# Mutating a minibinder against a DUF4625 domain-containing protein

The target is a DUF4625 domain-containing protein from Chitinophagaceae.

Target sequence: MKNLLFFAILLLAFTACKKDKFATEPKIEFISVTPNTTSIQIGSVIPTINFSITDKEGDIGKKAGVDTAFIYLKNNLTGKSDSLPFPDLAANGKSSFEAEVNVSIERVLECKPLPSGALHVDTLYFDVYVRDFERNKSNVITTAPVYFSCR

Starting minibinder sequence: RFRERRYEGSPEPERRRQRVRRRRRDNDDDDDEEVAELWIKYKDPDTGKTYYVDYEYIRRRPRRRR

Folding the sequences together gives this model.
Amino acid sequence: MKNLLFFAILLLAFTACKKDKFATEPKIEFISVTPNTTSIQIGSVIPTINFSITDKEGDIGKKAGVDTAFIYLKNNLTGKSDSLPFPDLAANGKSSFEAEVNVSIERVLECKPLPSGALHVDTLYFDVYVRDFERNKSNVITTAPVYFSCR
Amino acid sequence: RFRERRYEGSPEPERRRQRVRRRRRDNDDDDDEEVAELWIKYKDPDTGKTYYVDYEYIRRRPRRRR
């Protein structure tokens, strides 16, 4: 039946919709952590992580007032984690945007005590990722080392 | 709870606060809120203008009793 062949051809034309991916994950890149040393002493400078966010071309829907974008931090030595909300970057519908973020590690700064309780230096690495308003999760970056003099 | 300041202007705000480890006050058990500092620089791709957002994140911790 020629009509069945025509229906099959029409159905094949409709399968081309698979390229309508509706969400594009943000991409982040590590830039620096500064300073790269700190201690438990009063007056020690708290390091900040500097990274970039790039939103490649894609259809990212914005849900007004429902969700907040977040930055997630993890101390890889101890497992201590935290999340920080960040403002809505009004970039919906644009061809691309980029942002540079600086975030304090203060809330995830922790070391592993030695059994002796002696002062020592731990080498810390932090994982960072972001989640945008559409719940798209970025890649995970790991910082350069931070040397933490602690007990 | 957080406070946002957004502005356009110079390429970088010169007044980025350098955070240092400080002593807890023991006397009054003062407001022991943690302050997380978040600073974002972004560029509007249509206009090429650069914007800065200075963002203080404050989290209250439970009150301590002695």
């Amino acid at each position: 039946m020629k009509n069945l062949l025509f229906f099959a051809i029409l159905l094949l034309a409709f399968t081309a919709c698979k390229k309508d991916k509706f969400a594009t994950e943000p991409k982040i890149e590590f830039i620096s952590v500064t300073p790269n040393t700190t201690s438990i002493q009063i007056g020690s400078v708290i390091p900040t992580i500097n990274f970039s966010i790039t939103d490649k071309e894609g259809d990212i829907g914005k849900k007004a007032g429902v969700d907040t974008a977040f930055i997630y931090l993890k101390n890889n030595l101890t497992g201590k984690s935290d999340s920080l909300p960040f403002p809505d970057l009004a970039a919906n519908g644009k061809s691309s945007f980029e942002a540079e973020v600086n975030v304090s590690i203060e809330r995830v700064l922790e070391c592993k005590p030695l059994p002796s309780g002696a002062l020592h230096v731990d080498t810390l690495y932090f994982d960072v990722y972001v989640r945008d308003f559409e719940r798209n999760k970025s890649n995970v970056i790991t910082t350069a080392p931070v040397y933490f003099s602690c007990r | 709870r957080f406070r946002e300041r957004r502005y356009e202007g110079s390429p970088e705000p010169e007044r980025r606060r350098q955070r240092v480890r400080r002593r807890r006050r023991d006397n009054d058990d003062d407001d022991d809120e943690e302050v997380a500092e978040l600073w974002i620089k972004y560029k509007d791709p249509d206009t090429g203008k650069t914007y800065y957002v200075d963002y203080e994140y404050i989290r209250r911790r439970p009150r301590r009793r002695r």

All structures and outcomes described here come from computation, not laboratory measurement.

## Candidate 1: R19M + D46E

Both mutations fall in binder loops. R19 rests against target I46, shares a backbone hydrogen bond with it and forms a salt bridge with target E106, while D46 only grazes target K94.

Together they are predicted to be harmless, and the starting design remains the current lead. M19 keeps the I46 contacts but loses the salt bridge, and the binder's new E46 just brushes target S95. Methionine's long side chain can plausibly replace the nonpolar stem of arginine, and the charge pair seems dispensable here.

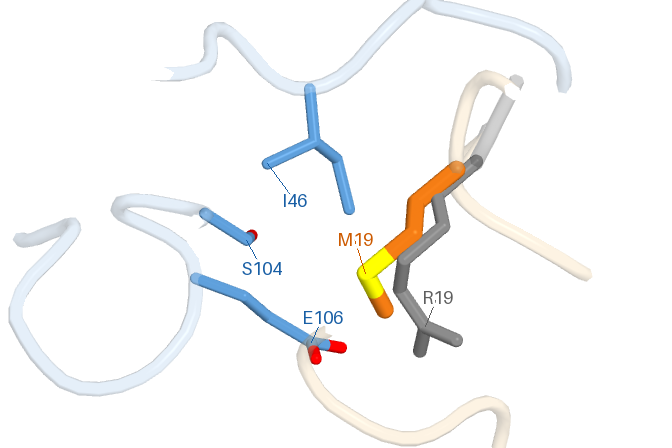
R19M near target I46, S104 and E106, with the old side chain in gray, the new one in orange and target residues in blue. In every panel, a dashed line is a polar contact in that particular model; some don't hold up in repeat predictions, and the text doesn't count them.

## Candidate 2: V20T

Binder V20, in a loop, lies against target G43, S44 and V45. Threonine exchanges one of its methyl groups for a hydroxyl.

Predicted affinity is essentially unchanged, and the mutation is not kept. T20 touches the same residues, suggesting that this surface tolerates some polarity.

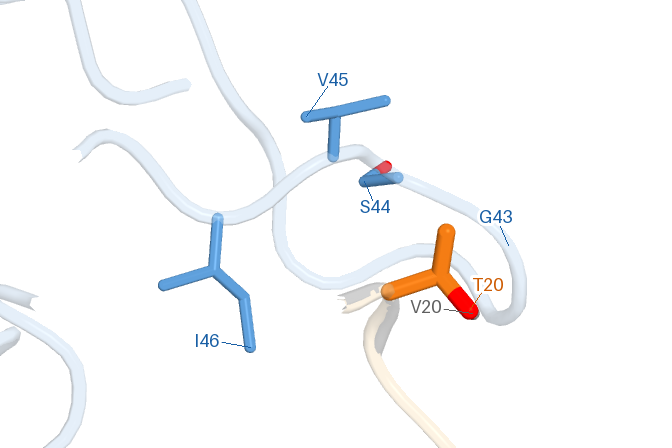
V20T beside target G43, S44, V45 and I46.

## Candidate 3: P45R

Binder P45 sits in the loop after strand 2, in only faint contact with target S96.

Arginine makes little difference to predicted binding, so the current lead stands. R45 lies against target S96, hydrogen-bonds to it and forms a salt bridge with target E98, while binder Y57 loses contact with target R107. Exposed polar contacts may gain little because they replace good interactions with water.

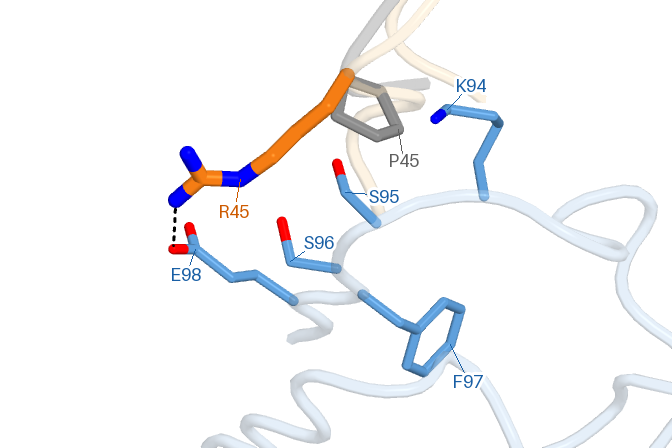
P45R with target K94, S95, S96, F97 and E98.

## Candidate 4: V20Y + Y57D

Binder V20 touches the target loop from G43 to V45. Binder Y57, on strand 3, leans against target L84, P85 and R107.

The pair is predicted to improve binding and becomes the current lead. Y20 reaches target P35 while still touching V45. D57 gives up the tyrosine's packing for a salt bridge with target R107, and binder E37 pairs with that arginine too. Broader nonpolar contact and better charge matching are both plausible causes, but neither mutation is tested alone.

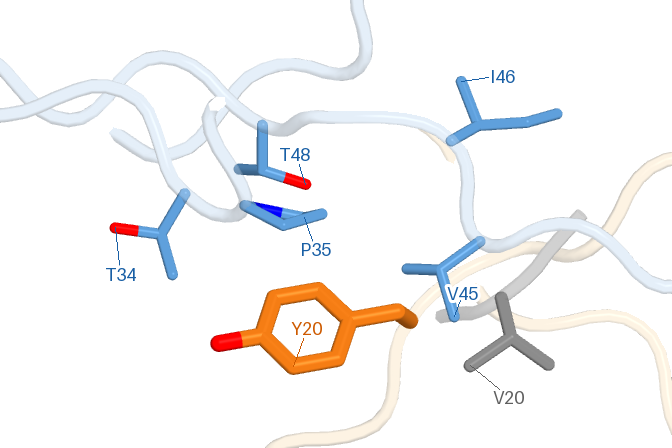
V20Y with target T34, P35, V45, I46 and T48, the old binder overlaid on the new pose.

## Candidate 5: L38F

Binder L38 projects from strand 2 onto the hydrophobic target residues I71 and V103.

With phenylalanine, predicted affinity is lower, and leucine stays. F38 adds contacts with target L84 and P85, but binder Y55 loses its hold on P85. The ring probably crowds a site better shaped for leucine, gaining contact at a neighbor's expense.

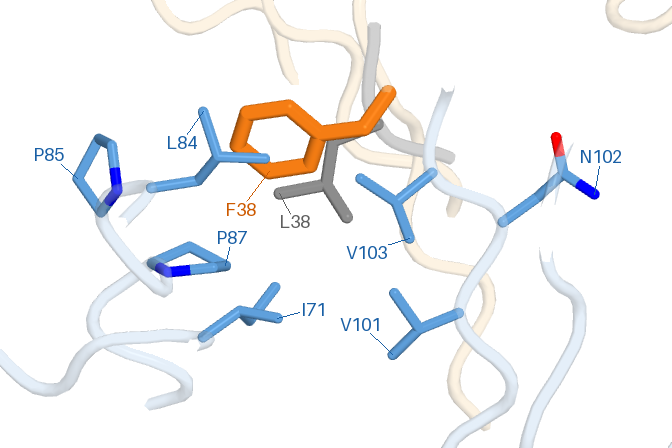
L38F among target I71, L84, P85, P87, V101, N102 and V103.

## Candidate 6: V53P

Binder V53, on strand 3, nestles against target P87 and L89.

Proline is predicted to be very harmful and is rejected. The complex can no longer be modelled reliably, so there are no new contacts to interpret. Proline lacks an amide hydrogen and restricts the backbone, so it probably disrupts the binder's sheet.

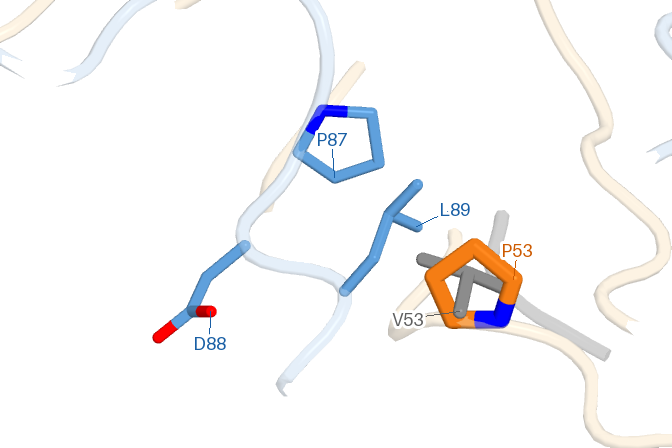
V53P near target P87, D88 and L89.

## Candidate 7: R21Y

In the current lead, the binder's arginine-rich loop sits in a different register from the start, with R21 in the role R19 first held. It lies against target I46, shares a backbone hydrogen bond with it and forms a salt bridge with target E106.

Tyrosine is predicted to impair binding, so R21 is retained. Y21 loses all these contacts and merely skims target G43 and S44. Since R19M gave up the E106 salt bridge without evident cost, losing the grip on I46 may be the greater problem.

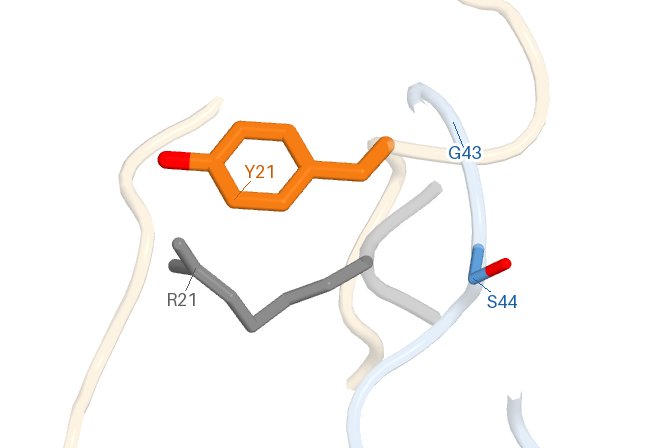
R21Y near target G43 and S44, the old binder overlaid on the new pose.

## Candidate 8: R6M + L38I

Binder R6, on strand 1, hydrogen-bonds to the backbone of target D88 and touches target L89. Binder L38 contacts target I71 and V103.

This combination is predicted to be harmful and is dropped. M6 has no lasting contact with the target, whereas I38 keeps the leucine's partners and adds target L84. The binder also shifts, separating its Y20 from target V45. Either the missing arginine hydrogen bond or isoleucine's different branching could be responsible.

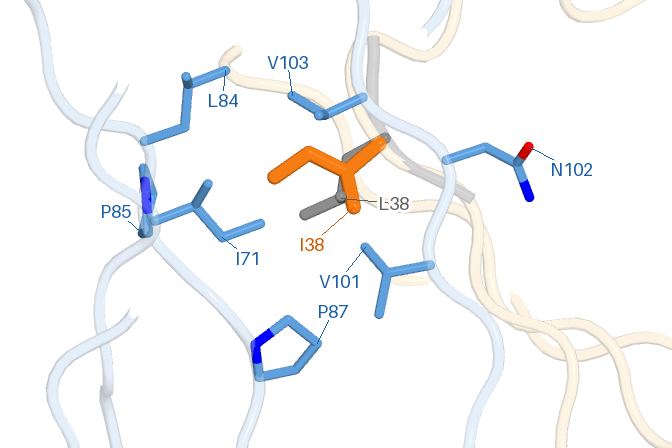
L38I among target I71, L84, P85, P87, V101, N102 and V103.

## Candidate 9: Y20Q

The ring of binder Y20 lies across target P35 and V45.

Glutamine is predicted to be harmless but brings no advantage, so tyrosine remains. Q20 keeps only the V45 contact, while binder R25 newly touches target I42. As with V20T, the position appears permissive, and an aromatic ring does not seem essential to the gain in candidate 4.

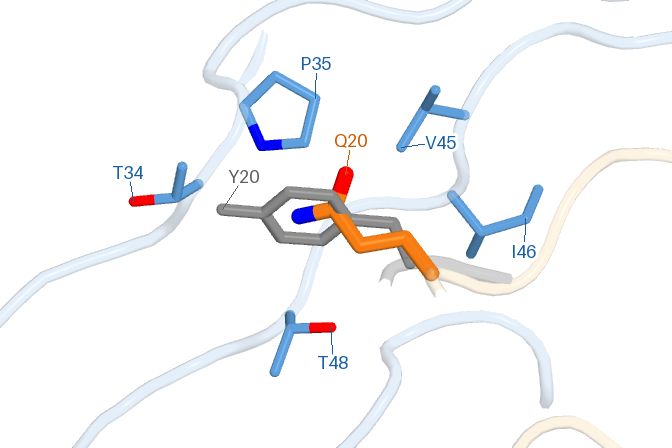
Y20Q with target T34, P35, V45, I46 and T48.

## Candidate 10: P13A

Binder P13 lies in helix 1 and makes no persistent contact with the target.

Predicted affinity is higher with alanine, and this candidate becomes the current lead. A13 also stays clear of the target, but nearby binder R17 gains a hydrogen bond to target N102. Alanine generally favors helices, so it may act indirectly by positioning R17.

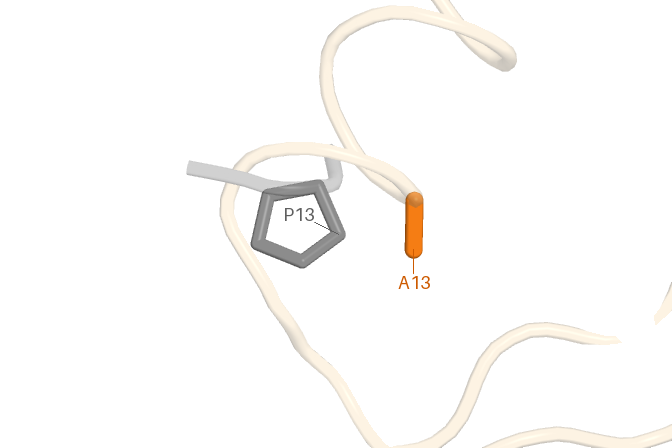
P13A, the old binder overlaid on the new pose, with no target residue close enough to draw.

## Candidate 11: L38K

This mutation puts a positive charge where binder L38 meets target I71 and V103.

It is predicted to impair binding severely and is discarded. No trustworthy arrangement of the complex emerges. Burying lysine among nonpolar residues is probably costly, and together with L38F this suggests that the site selects for both hydrophobicity and shape.

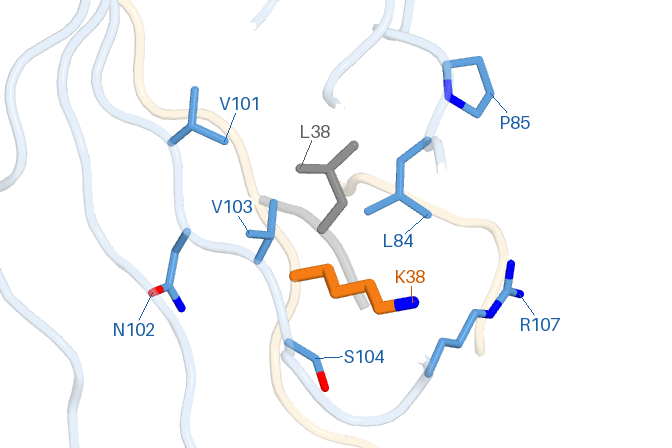
L38K with target L84, P85, V101, N102, V103, S104 and R107.

## Candidate 12: W39F

Binder W39, on strand 2, pairs with target N102 through a backbone hydrogen bond.

The smaller ring is predicted to be helpful and joins the current lead. F39 preserves the pairing, and binder F2 gains contacts with target L84 and R107. Reduced bulk may let the binder settle more closely, although the contacts at position 39 do not themselves explain the gain.

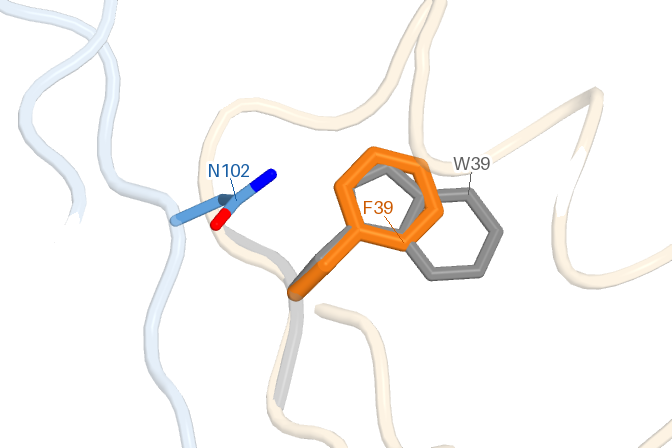
W39F beside target N102.

## Candidate 13: K41Y + Y42I

Further along strand 2, binder K41 shares a backbone hydrogen bond with target E100, and binder Y42 covers target L89 and A99.

Predicted affinity is far lower for the pair, which is not carried forward. The prediction yields no dependable binding position. Isoleucine may be too short to replace the ring, or losing lysine near target E100 may be unfavorable, but the two effects cannot be separated.

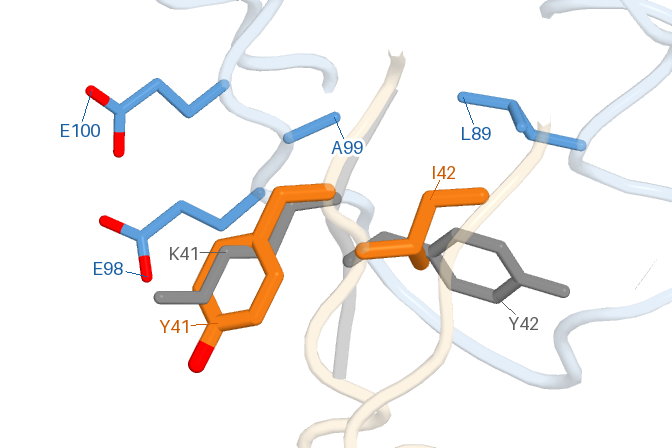
K41Y + Y42I near target L89, E98, A99 and E100.

## Candidate 14: E37V

Binder E37, also on strand 2, makes a backbone hydrogen bond with target S104 and a salt bridge with target R107.

Valine is predicted to improve binding, giving a new current lead. V37 retains the backbone bond and loses the salt bridge, while binder R22 parts from target S44. The contacts offer no direct explanation, but valine's preference for β-strands may steady the pairing, and binder D57 still supplies a negative charge for R107.

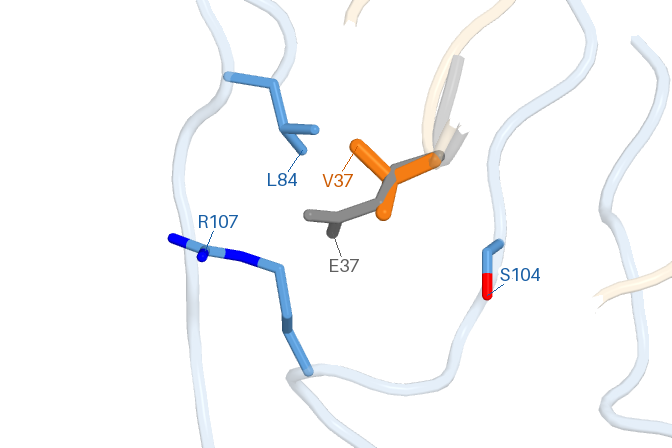
E37V with target L84, S104 and R107.

## Candidate 15: K43R

Binder K43, on strand 2, has only marginal contact with target E98.

The exchange is predicted to be neutral, and lysine stays. R43 is just as loosely associated with E98, as might be expected when a peripheral residue keeps its charge.

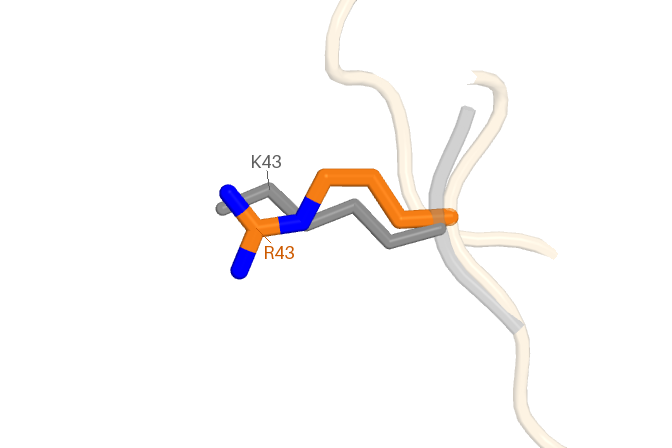
K43R, with no target residue close enough to draw.

## Candidate 16: R23Y

Binder R23 now fills the loop site that R21 occupied at the start. It lies along target I40, hydrogen-bonds to that residue's backbone and pairs its own backbone with target G43 and S44.

Tyrosine is predicted to be highly harmful, so the current lead is unchanged. Y23 still touches I40 and keeps the backbone pairing, but the hydrogen bond to I40 disappears. Farther away, binder F2 and L38 lose target L84, and binder D46 loses a salt bridge with target K94. Packing alone apparently cannot replace the arginine's hydrogen bond.

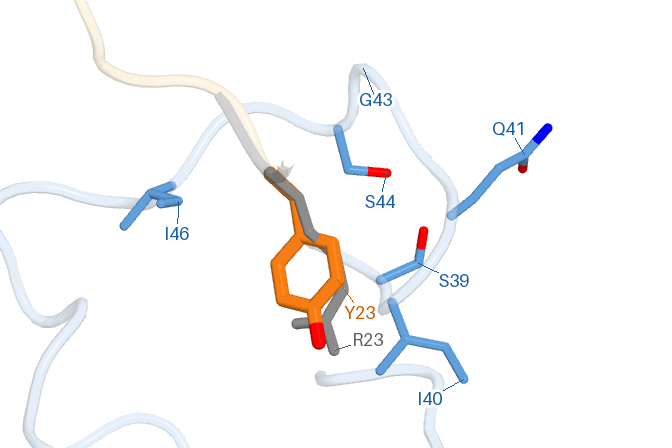
R23Y with target S39, I40, Q41, G43, S44 and I46.

## Candidate 17: R23Q

Here the same binder arginine, anchored to target I40, G43 and S44, becomes a shorter, neutral hydrogen-bond donor.

Predicted affinity is much lower, and R23 is kept. Q23 rests against target G43, S44 and V45 without the former hydrogen bonds, and binder Y20 loses target T34 and P35. Both replacements forfeit the bond to I40, suggesting that arginine's reach and guanidinium group hold this loop in place.

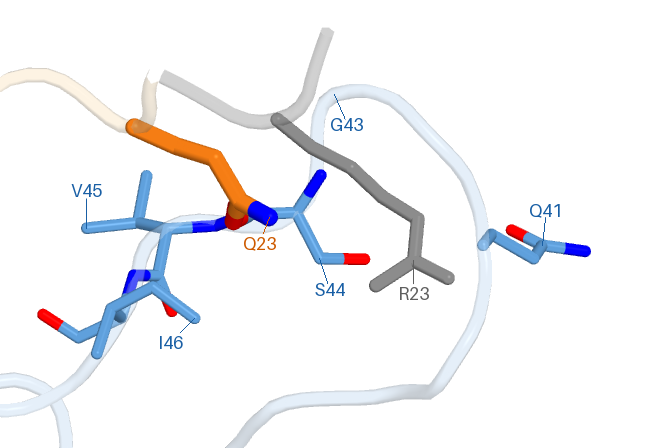
R23Q with target Q41, G43, S44, V45 and I46, the old binder overlaid on the new pose.

## Candidate 18: R22P

The neighboring binder loop residue, R22, hydrogen-bonds to the backbone of target G43 and lies against target G43 and V45.

Proline is predicted to impair binding greatly and is not adopted. P22 instead touches target I46 and forms a backbone hydrogen bond with it, while binder Y20 comes away from target T34 and P35. The rigid residue seems to push the loop out of register, besides removing the side chain that reached G43.

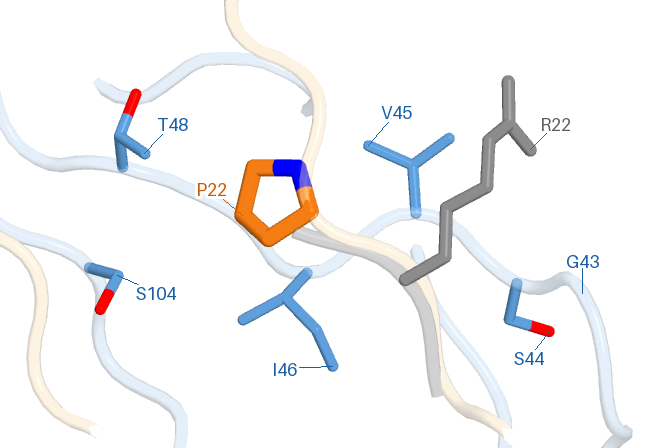
R22P with target G43, S44, V45, I46, T48 and S104.

## Candidate 19: D57E

Binder D57, on strand 3, forms a salt bridge with target R107. Glutamate carries the same charge one methylene farther out.

The change is predicted to be very harmful, and aspartate remains. E57 keeps the salt bridge, yet binder F2 loses target L84 and P85, and binder Y20 loses target P35. Accommodating the longer side chain may displace the binder, although the local contacts hardly explain so large a penalty.

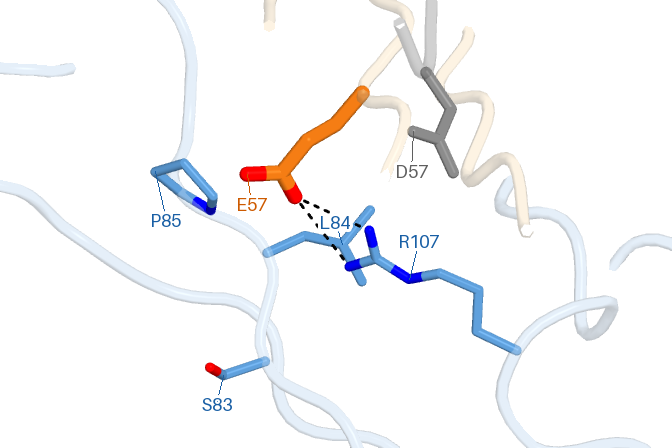
D57E with target S83, L84, P85 and R107.

## The resulting design

Candidate 14 is the best design overall, carrying P13A + V20Y + E37V + W39F + Y57D. Its predicted affinity is far higher than that of the starting design, and its interface is modelled with confidence.

Final sequence: RFRERRYEGSPEAERRRQRYRRRRRDNDDDDDEEVAVLFIKYKDPDTGKTYYVDYEDIRRRPRRRR

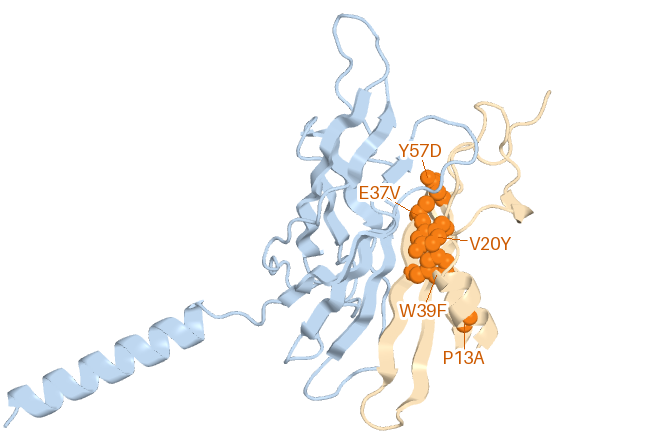
The whole final complex, with the target in pale blue, the binder in pale orange and side chains that differ from the start as orange spheres.

## What this target wants from a binder

The predictions favor a binder strand whose positions 37, 39 and 41 pair through the backbone with target S104, N102 and E100. Valine is preferred to glutamate at 37, and phenylalanine to tryptophan at 39. The intervening side chains cover a hydrophobic surface: binder L38 meets target I71, L84 and V103, binder I40 meets target F86, P87 and V101, and binder Y42 meets target L89, F97 and A99. Binder F2, V53 and Y55 extend this packing across target L84, P85 and P87.

A second anchor is the binder's loop along target I40 to I46, where the predictions favor arginine at 21, 22 and 23, largely for contacts with the target backbone. They also favor a short acidic side chain at binder position 57, facing target R107, and alanine over proline at 13. Binder positions 20, 43 and 45 tolerate the alternatives tried.

The changes to avoid, by these predictions, are extra bulk or charge at binder position 38, proline at 22 or 53, replacement of R21 or R23, and lengthening of D57. The pairs R6M + L38I and K41Y + Y42I are also disfavored. Throughout, preserving backbone pairing and well-fitted nonpolar contacts appears to matter more than adding salt bridges.